The target is a FeoA family protein from Halobacteria.

Target sequence, whose residues are cited without a prefix: MGVTTSARRLSGVNAGQRVRIRTVPDDDVRAHLLRIGLLDGPVTCRSRISNGPVIVERNGTTVALGASVADRITVSSDAD

Starting antibody Fv, numbered sequentially along its heavy (H:) and light (L:) chains: VH: EVKLLESGPGLVQPSQTLSLTCTVSGFSLTSYGVSWVRQPPGKGLEWIAAINRDGSTYYNSALKSRLSINRDTSKSQVFLKMNSLQTEDTAIYFCTRDTDDTGMDYWGPGTMVTVSS VL: DIQMTQSPPSLSASLGDKVTITCQASQDINIVVAWYQQKPGKAPRQLIRYASKPDLGTPSRFSGSGSGRDFSFSISNVASEDIASYYCLQQFDGRTFGAGTKLEIK

In silico complex, binder last:
Amino acid sequence: MGVTTSARRLSGVNAGQRVRIRTVPDDDVRAHLLRIGLLDGPVTCRSRISNGPVIVERNGTTVALGASVADRITVSSDAD
Amino acid sequence: EVKLLESGPGLVQPSQTLSLTCTVSGFSLTSYGVSWVRQPPGKGLEWIAAINRDGSTYYNSALKSRLSINRDTSKSQVFLKMNSLQTEDTAIYFCTRDTDDTGMDYWGPGTMVTVSS
Amino acid sequence: DIQMTQSPPSLSASLGDKVTITCQASQDINIVVAWYQQKPGKAPRQLIRYASKPDLGTPSRFSGSGSGRDFSFSISNVASEDIASYYCLQQFDGRTFGAGTKLEIK
């Protein structure tokens, strides 16, 4: 079945949406997300504070990503 | 040292199927993807197809119905097939290491494919 | 599909000039843009990634900027070795090259 792979900024993802993190331009942030397993598969956006942090979760691990960091991260939809 | 090398038939006739092979060395196909990019004589670059490190495939929508991209990771080879060739498919065909988001950083020298009766 | 509209299609410059090439995306593509130089008869060479980050070995007179939909690539102090065609590439969703800009030295 076809999978919609539309890309968007992480800062534009709504709470409850499931996405894959594709692009993390900041090397330190990328290394951290890799170490804690958030680049291994889809993450769920648990909350988004307007002009503030985005909270993402995978397998019980949660991370808050600041607004400017989230704005530069590219995700793809994992919706089906 | 990262290298990519295209191989193909050179001259083909219209309606035939093009088969190209990209042989890579210096990296694993499970660590980086490969894209095919073509360039008709005197014209610009046109992306054709990619196979990502996870094996998922992507195609230029205008060409998708004629294309198939596959790989053999153990042989470090990527294969492109294009059906129903026309003279407009005459181009240099490049394979390139596709990083998914930081560009196509290593390129093969390209192989010329001429589609002519 | 994302379109990348590159301008101008050709450019004529004097040695020492600063030239600017633009690409406009049909939608927001964040910063996921690379820039390429292709000298006649050669494979393209990547100069810029992430819209503004130079690749290893990129001469400092090459620069890029932009975010969202509008991107620029500039060559300061144009030299004779800069005779080439230049292309933008988006990888935000799929892959799309701009149509290219041919730079000539007068």
């Amino acid at each position: 079945m076809g999978v919609t792979t539309s890309a968007r900024r992480l800062s534009g993802v709504n709470a409850g949406q499931r996405v894959r993190i594709r692009t993390v331009p900041d090397d330190d942030v990328r290394a951290h997300l890799l170490r804690i397993g958030l680049l291994d598969g889809p993450v769920t956006c648990r909350s988004r504070i307007s002009n503030g942090p985005v909270i993402v979760e995978r397998n019980g691990t949660t991370v808050a990503l600041g607004a400017s960091v989230a704005d530069r991260i590219t995700v793809s939809s994992d919706a089906d | 040292e990262v290298k990519l090398l295209e191989s193909g038939p050179g001259l083909v006739q219209p309606s035939q199927t093009l088969s190209l092979t990209c042989t890579v060395s210096g990296f694993s196909l499970t660590s980086y993807g490969v894209s095919w990019v073509r360039q008709p004589p005197g014209k610009g670059l046109e992306w054709i197809a990619a196979i990502n490190r996870d094996g998922s495939t992507y195609y230029n929508s205008a060409l998708k119905s004629r294309l198939s991209i596959n790989r053999d990771t153990s042989k470090s080879q990527v294969f492109l097939k294009m059906n129903s060739l026309q003279t407009e498919d005459t181009a240099i065909y490049f394979c390139t290491r596709d990083t998914d988001d930081t560009g196509m950083d290593y390129w093969g020298p390209g192989t010329m494919v001429t589609v002519s009766s | 599909d994302i379109q990348m509209t590159q301008s101008p299609p050709s450019l004529s410059a004097s040695l020492g000039d600063k030239v600017t090439i633009t690409c406009q995306a049909s939608q927001d593509i964040n910063i996921v843009v690379a820039w390429y130089q292709q000298k006649p008869g050669k494979a393209p060479r990547q100069l810029i990634r992430y819209a503004s980050k130079p690749d290893l070995g990129t001469p400092s007179r090459f620069s890029g900027s932009g975010s969202g939909r509008d991107f620029s690539f500039s060559i300061s102090n144009v030299a004779s070795e800069d005779i080439a065609s230049y292309y933008c590439l988006q990888q935000f969703d799929g892959r799309t090259f701009g149509a290219g800009t041919k730079l000539e030295i007068k």

The structures and effects described here are all model predictions, and none has been tested in an experiment.

Problem: Our first reference is the starting design, where L:Asp28 forms a salt bridge with the target's Arg9. Is the L:Asp28 to Asn variant predicted to be a stronger binder?

Solution: No, much weaker. No reliable pose emerges. Asparagine keeps the size but drops the charge, so pairing with Arg9 probably matters.

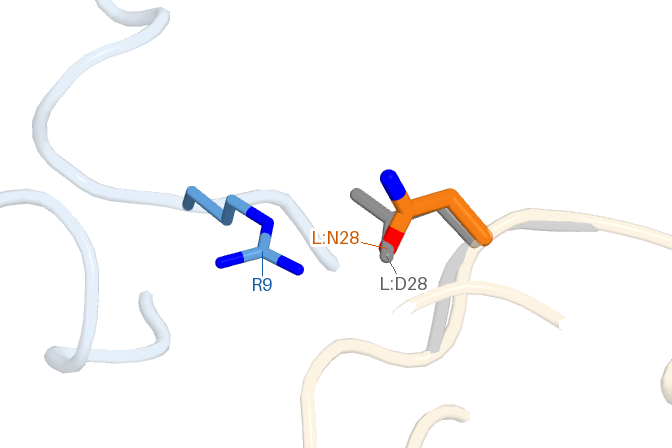
L:Asp28 to Asn overlaid on the reference pose near Arg9, with the old side chain gray, the new one orange and target residues blue. In every panel, a dashed line is a polar contact in that particular model; the description keeps to bonds found in a majority of the models.

Problem: L:Gln91 hydrogen-bonds through its backbone to Arg22. How does L:Gln91 to Tyr affect predicted affinity?

Solution: Affinity increases, and this variant becomes the reference. The tyrosine makes no lasting target contact, but the pose shifts. H:Asp100 trades its backbone bond to Arg22 for packing, L:Asn30 bonds to the Asp71 backbone, and H:Asp101 leaves Thr23. The benefit seems indirect.

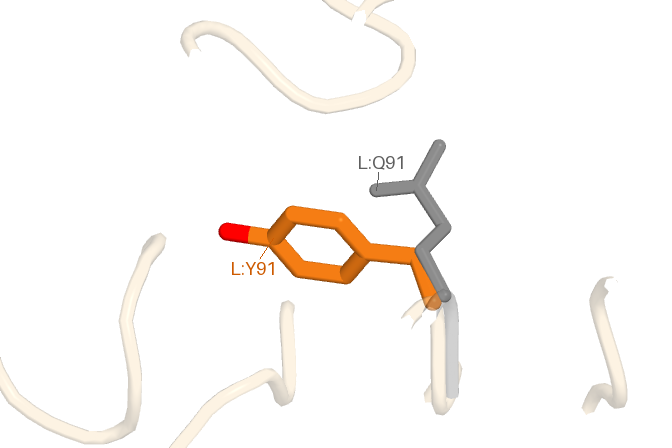
L:Gln91 to Tyr, with no target residue near enough to draw.

Problem: H:Tyr58 lies against Val3, Thr4 and Thr5. Is predicted binding stronger or weaker with H:Tyr58 to Ile?

Solution: Far weaker, with no dependable pose. A branched aliphatic side chain probably cannot cover this stretch as the broad ring does.

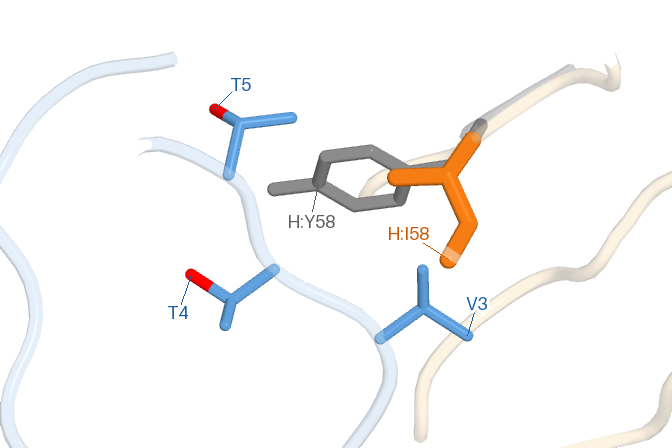
H:Tyr58 to Ile overlaid on the reference pose, with Val3, Thr4 and Thr5.

Problem: H:Asp101 grazes Arg22 and Arg30, while L:Asp93 contacts Thr5 and Ala7 and bonds to the Ser6 and Ala7 backbone. With H:Asp101 to Gln and L:Asp93 to Ser, is binding predicted to be tighter?

Solution: Yes, tighter, and both replacements enter the reference. The glutamine bonds to the Val24 backbone and rests against Arg30, while the serine only skims Thr4 through Ala7. Glutamine's reach may help, though this step cannot separate the two.

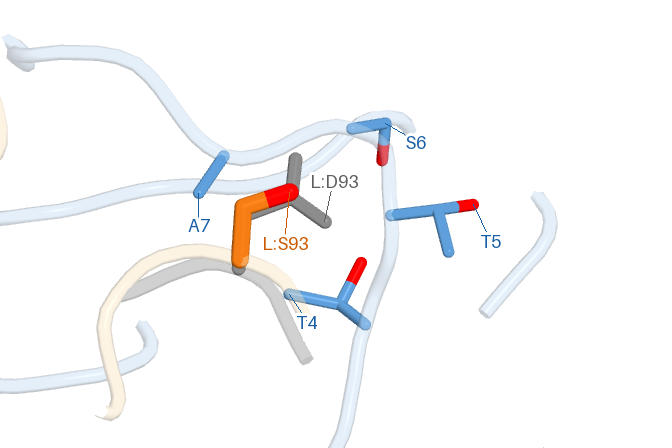
L:Asp93 to Ser beside Thr4, Thr5, Ser6 and Ala7.

Problem: H:Thr102 has no persistent target contact, and L:Tyr50 sits on Thr23 and Pro25. What affinity change is expected from H:Thr102 to Ser with L:Tyr50 to Leu?

Solution: A large increase, so we carry both forward. The serine stays off the target and the leucine keeps both contacts. L:Lys53 gains a bond to the Pro25 backbone, while H:Asp100 loses a backbone bond with Met1. Leucine may fit this patch better, but either replacement could be responsible.

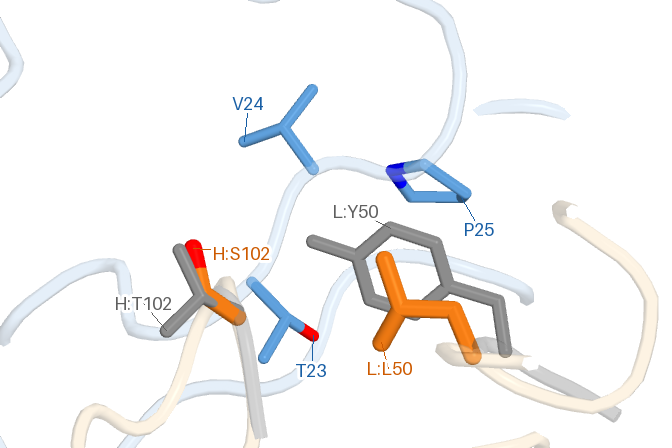
L:Tyr50 to Leu and H:Thr102 to Ser, with Thr23, Val24 and Pro25.

Problem: H:Asp98 brushes Val3, and L:Arg95 packs against it. Say we make H:Asp98 to Ala and L:Arg95 to Asp. Gain, loss or no real change in predicted binding?

Solution: Loss, so the reference stands. Both positions leave Val3, and the new aspartate just grazes Met1. L:Val32 picks up Thr23, but H:Ala50 loses Val3 and H:Asn52 loses Gly2 and Val3. The hold on the target's N-terminus apparently loosens.

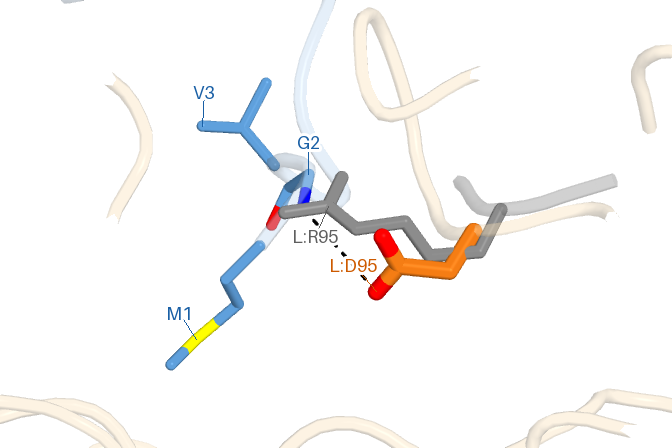
L:Arg95 to Asp near Met1, Gly2 and Val3.

Problem: H:Gln101 contacts Val24 and Arg30. L:Asn30 hydrogen-bonds to Arg9, Thr74 and the backbone of Asp71 and Arg72. Do H:Gln101 to Asp and L:Asn30 to Ser give a stronger predicted binder?

Solution: No, a much weaker one. The aspartate forms a salt bridge with Arg30 but loses Val24, and the serine merely rests on Arg9. One new ion pair probably cannot repay so many lost hydrogen bonds.

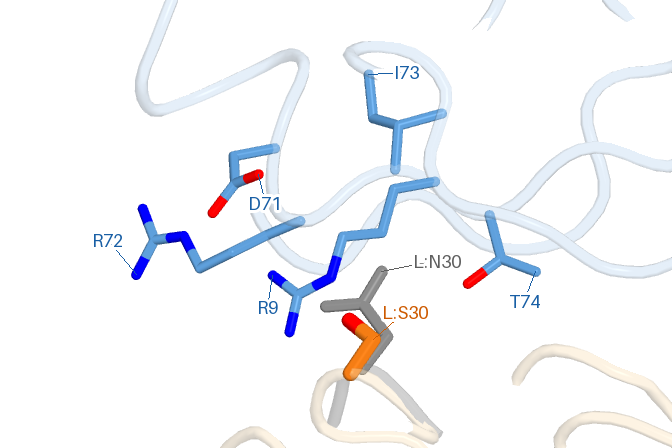
L:Asn30 to Ser with Arg9 and Asp71 through Thr74.

Problem: H:Asp98 lightly touches Val3, and L:Phe92 lies against Ala7, Arg8 and Thr74. Evaluate the predicted effect of H:Asp98 to Tyr with L:Phe92 to Met.

Solution: Affinity decreases. The methionine keeps all three partners, the tyrosine finds no stable one, and the pose shifts. Again L:Val32 gains Thr23 while H:Ala50 and H:Asn52 lose their N-terminal contacts. Both steps replacing H:Asp98 share this pattern, suggesting that it supports that region.

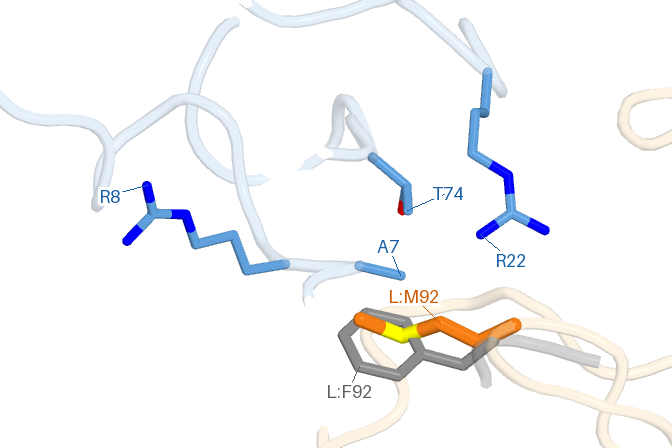
L:Phe92 to Met with Ala7, Arg8, Arg22 and Thr74.

Problem: H:Asn52 contacts Gly2 and bonds to the Val3 backbone. L:Lys53 bonds to the Pro25 backbone and pairs with Asp27. Is predicted binding stronger or weaker after H:Asn52 to Val and L:Lys53 to Tyr?

Solution: Much weaker, and the model finds no convincing pose. Valine's side chain cannot hydrogen-bond and tyrosine cannot form the salt bridge, so either could be costly.

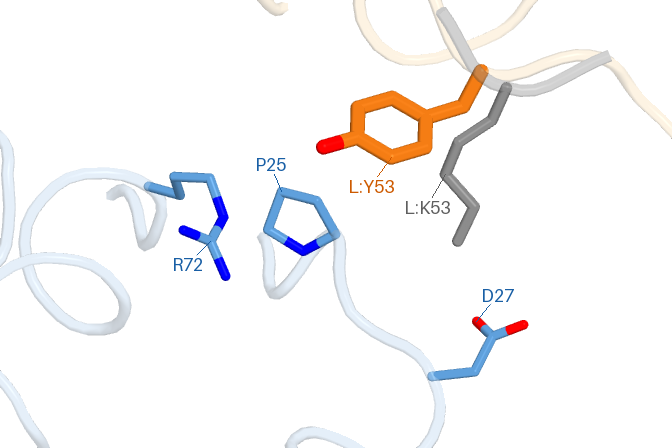
L:Lys53 to Tyr with Pro25, Asp27 and Arg72.

Problem: L:Arg95 rests on Val3. Is the L:Arg95 to Tyr variant predicted to bind more tightly than the reference?

Solution: No, far less tightly, with no trustworthy pose. Arginine's long, flexible side chain or its charge may be needed here, and a rigid ring offers neither.

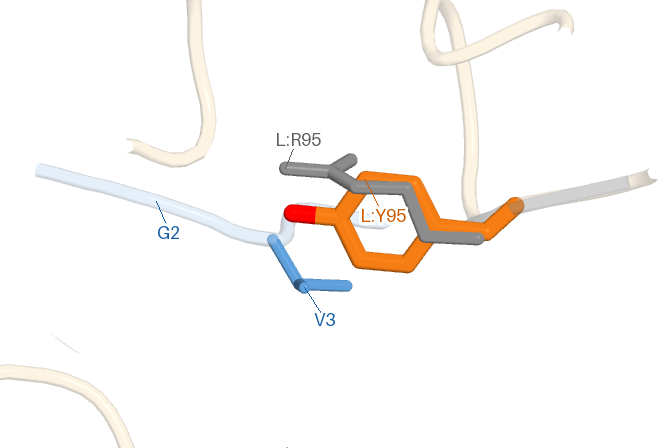
L:Arg95 to Tyr overlaid on the reference pose, with Gly2 and Val3.

Problem: H:Thr99 skims Met1 and Gly2, and L:Asn30 bridges Arg9, Asp71, Arg72 and Thr74. What affinity change is expected from H:Thr99 to Ile with L:Asn30 to Gln?

Solution: A large decrease. The isoleucine settles against Met1, and H:Asp100 loses its bond to the Gly2 backbone. The glutamine keeps the Asp71 and Thr74 bonds and adds the Ile73 backbone, but no longer bonds to Arg9 or Arg72. Its extra length may misplace the amide.

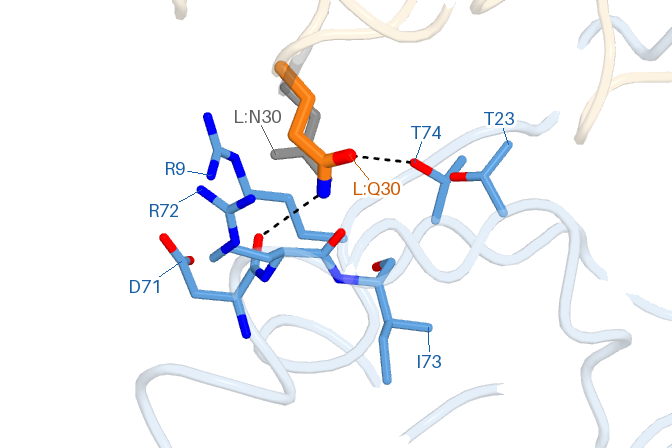
L:Asn30 to Gln with Arg9, Thr23 and Asp71 through Thr74.

Problem: H:Arg53 grazes Met1, and L:Ile31 sits on Pro25. Suppose we make H:Arg53 to Leu and L:Ile31 to Val. Is a gain, a loss or no real change in binding predicted?

Solution: A large loss. The leucine brushes Arg22, and the valine meets Arg35 instead of Pro25. H:Tyr58 loses Thr4, and H:Asp100 loses Met1 and Gly2. The binder seems to sit differently, though the contacts do not explain why.

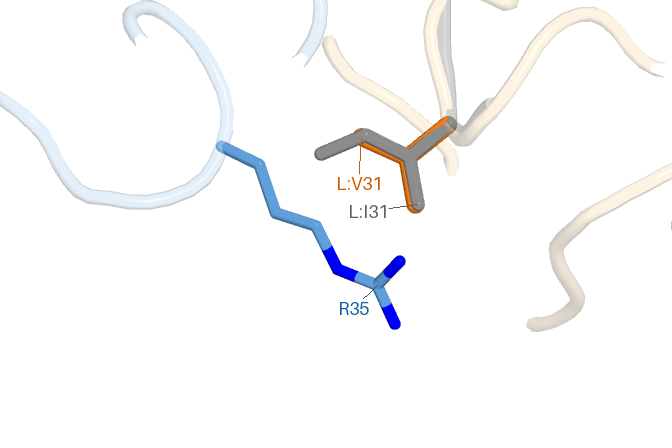
L:Ile31 to Val near Arg35, with the old binder overlaid on the new pose.

Problem: H:Tyr58 covers Val3 through Thr5, and L:Phe92 covers Ala7, Arg8 and Thr74. Do H:Tyr58 to Leu and L:Phe92 to Ile make a stronger predicted binder?

Solution: No, a far weaker one. The leucine hardly reaches Val3, the isoleucine loses Arg8, and the bond from H:Asp100 to Gly2 disappears. Smaller side chains likely leave too much surface uncovered.

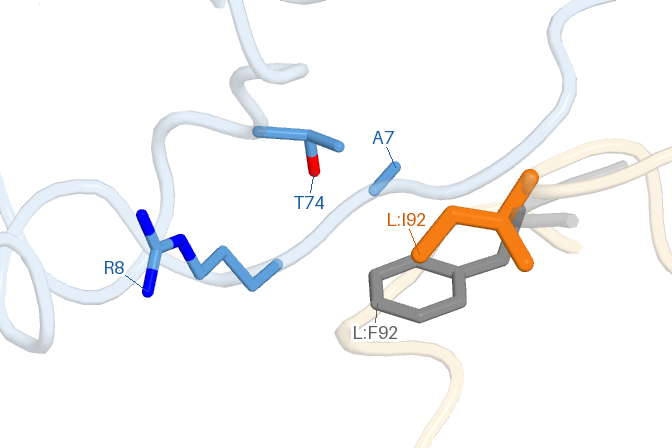
L:Phe92 to Ile with Ala7, Arg8 and Thr74.

Problem: L:Asn30 and L:Phe92 both touch Thr74, and contact Arg9 and Arg8 respectively. How do L:Asn30 to Trp and L:Phe92 to Leu affect predicted affinity?

Solution: Affinity decreases sharply, and no credible pose remains. A bulky indole probably cannot reproduce asparagine's hydrogen bonds, and losing the phenyl ring may add to the cost.

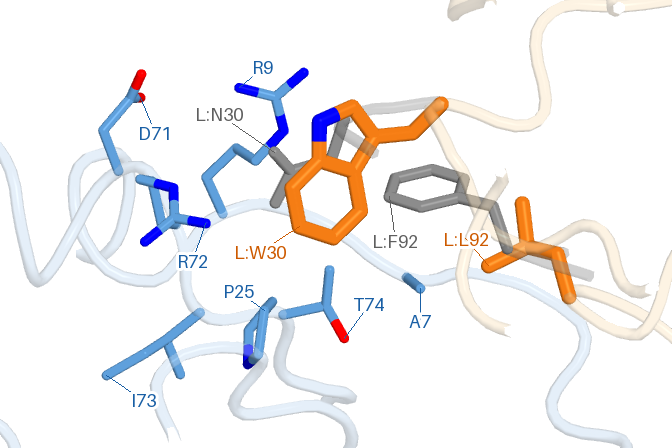
L:Asn30 to Trp and L:Phe92 to Leu with Ala7, Arg9, Pro25 and Asp71 through Thr74.

Problem: H:Tyr58 and L:Arg95 both press against Val3. Is predicted binding stronger or weaker with H:Tyr58 to Leu and L:Arg95 to Thr?

Solution: Much weaker, without a reliable pose. Shortening two of Val3's neighbours probably opens up the site that holds it.

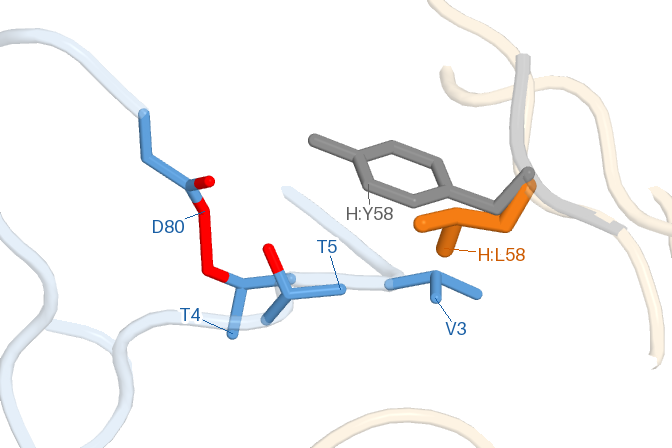
H:Tyr58 to Leu overlaid on the reference pose, with Val3, Thr4, Thr5 and Asp80.

Problem: H:Asn52 holds Gly2 and Val3, while H:Arg53 just reaches Met1. Are H:Asn52 to Arg and H:Arg53 to Ile predicted to tighten binding?

Solution: No, they loosen it greatly, and the pose is uncertain. Like valine earlier, arginine may fail to mimic the compact amide at H:52, though neither was tried alone.

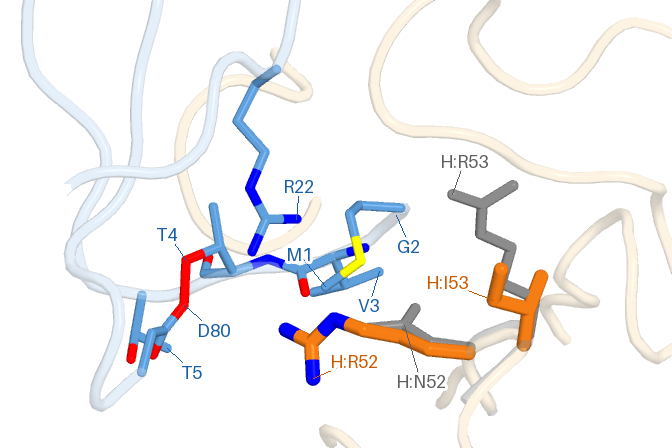
H:Asn52 to Arg and H:Arg53 to Ile overlaid on the reference pose, with Met1 through Thr5, Arg22 and Asp80.

Problem: H:Gln101 touches Val24 and Arg30, and L:Asn30 bonds to Arg9, Asp71, Arg72 and Thr74. What affinity change is expected from H:Gln101 to Asn with L:Asn30 to Ile?

Solution: A large decrease. The new asparagine keeps Val24 but loses Arg30, and the isoleucine only leans on Arg9. H:Asp100 exchanges Met1 and Gly2 for a bond to Thr23, and L:Ser93 bonds to the Thr5 backbone. The lost L:Asn30 network is again a likely cause.

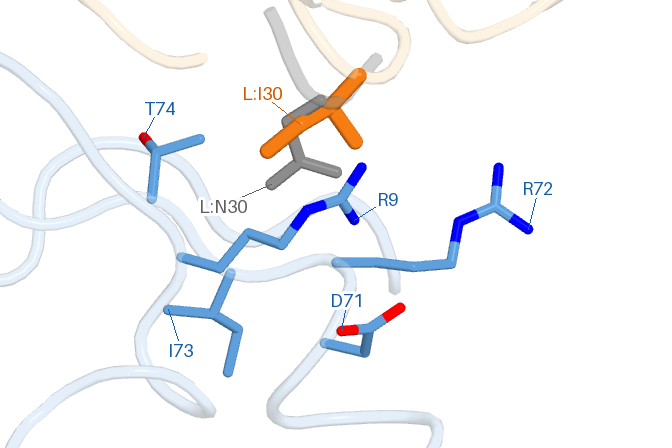
L:Asn30 to Ile with Arg9 and Asp71 through Thr74.

The best design overall is the reference from step five, with a confidently modelled interface and far better predicted binding than the start. It carries L:Gln91 to Tyr, H:Asp101 to Gln, L:Asp93 to Ser, H:Thr102 to Ser and L:Tyr50 to Leu.

Final sequence: VH: EVKLLESGPGLVQPSQTLSLTCTVSGFSLTSYGVSWVRQPPGKGLEWIAAINRDGSTYYNSALKSRLSINRDTSKSQVFLKMNSLQTEDTAIYFCTRDTDQSGMDYWGPGTMVTVSS VL: DIQMTQSPPSLSASLGDKVTITCQASQDINIVVAWYQQKPGKAPRQLIRLASKPDLGTPSRFSGSGSGRDFSFSISNVASEDIASYYCLQYFSGRTFGAGTKLEIK

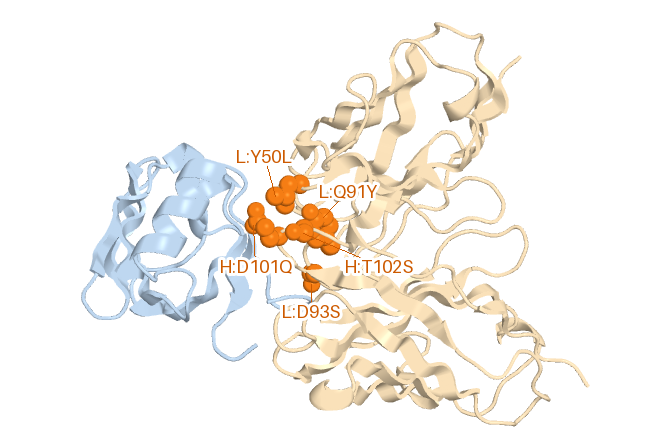
The final complex, with the target pale blue, the binder pale orange and side chains that differ from the start as orange spheres.

What does this target want? The predictions favor enclosing its N-terminal Val3 with H:Trp47, H:Ala50, a compact amide at H:52, an aromatic ring at H:58 and arginine at L:95. At Arg9 they favor an acid at L:28 and asparagine at L:30, which also bonds to Asp71, Arg72 and Thr74, with phenylalanine alongside at L:92.

Along Arg22 to Arg30, the favored design pairs H:Asp100 with Arg22 and L:Lys53 with Asp27, reaches the Val24 backbone with H:Gln101, and covers Pro25 with aliphatic L:Ile31 and L:Leu50. Tyrosine at L:91 appears to help indirectly.

The predictions argue against neutralizing L:Asp28, putting aliphatic residues at H:58, or replacing L:Arg95. They also discourage changing L:Asn30, L:Phe92, H:Asn52, H:Arg53 or H:Asp98, although that evidence comes only from paired replacements.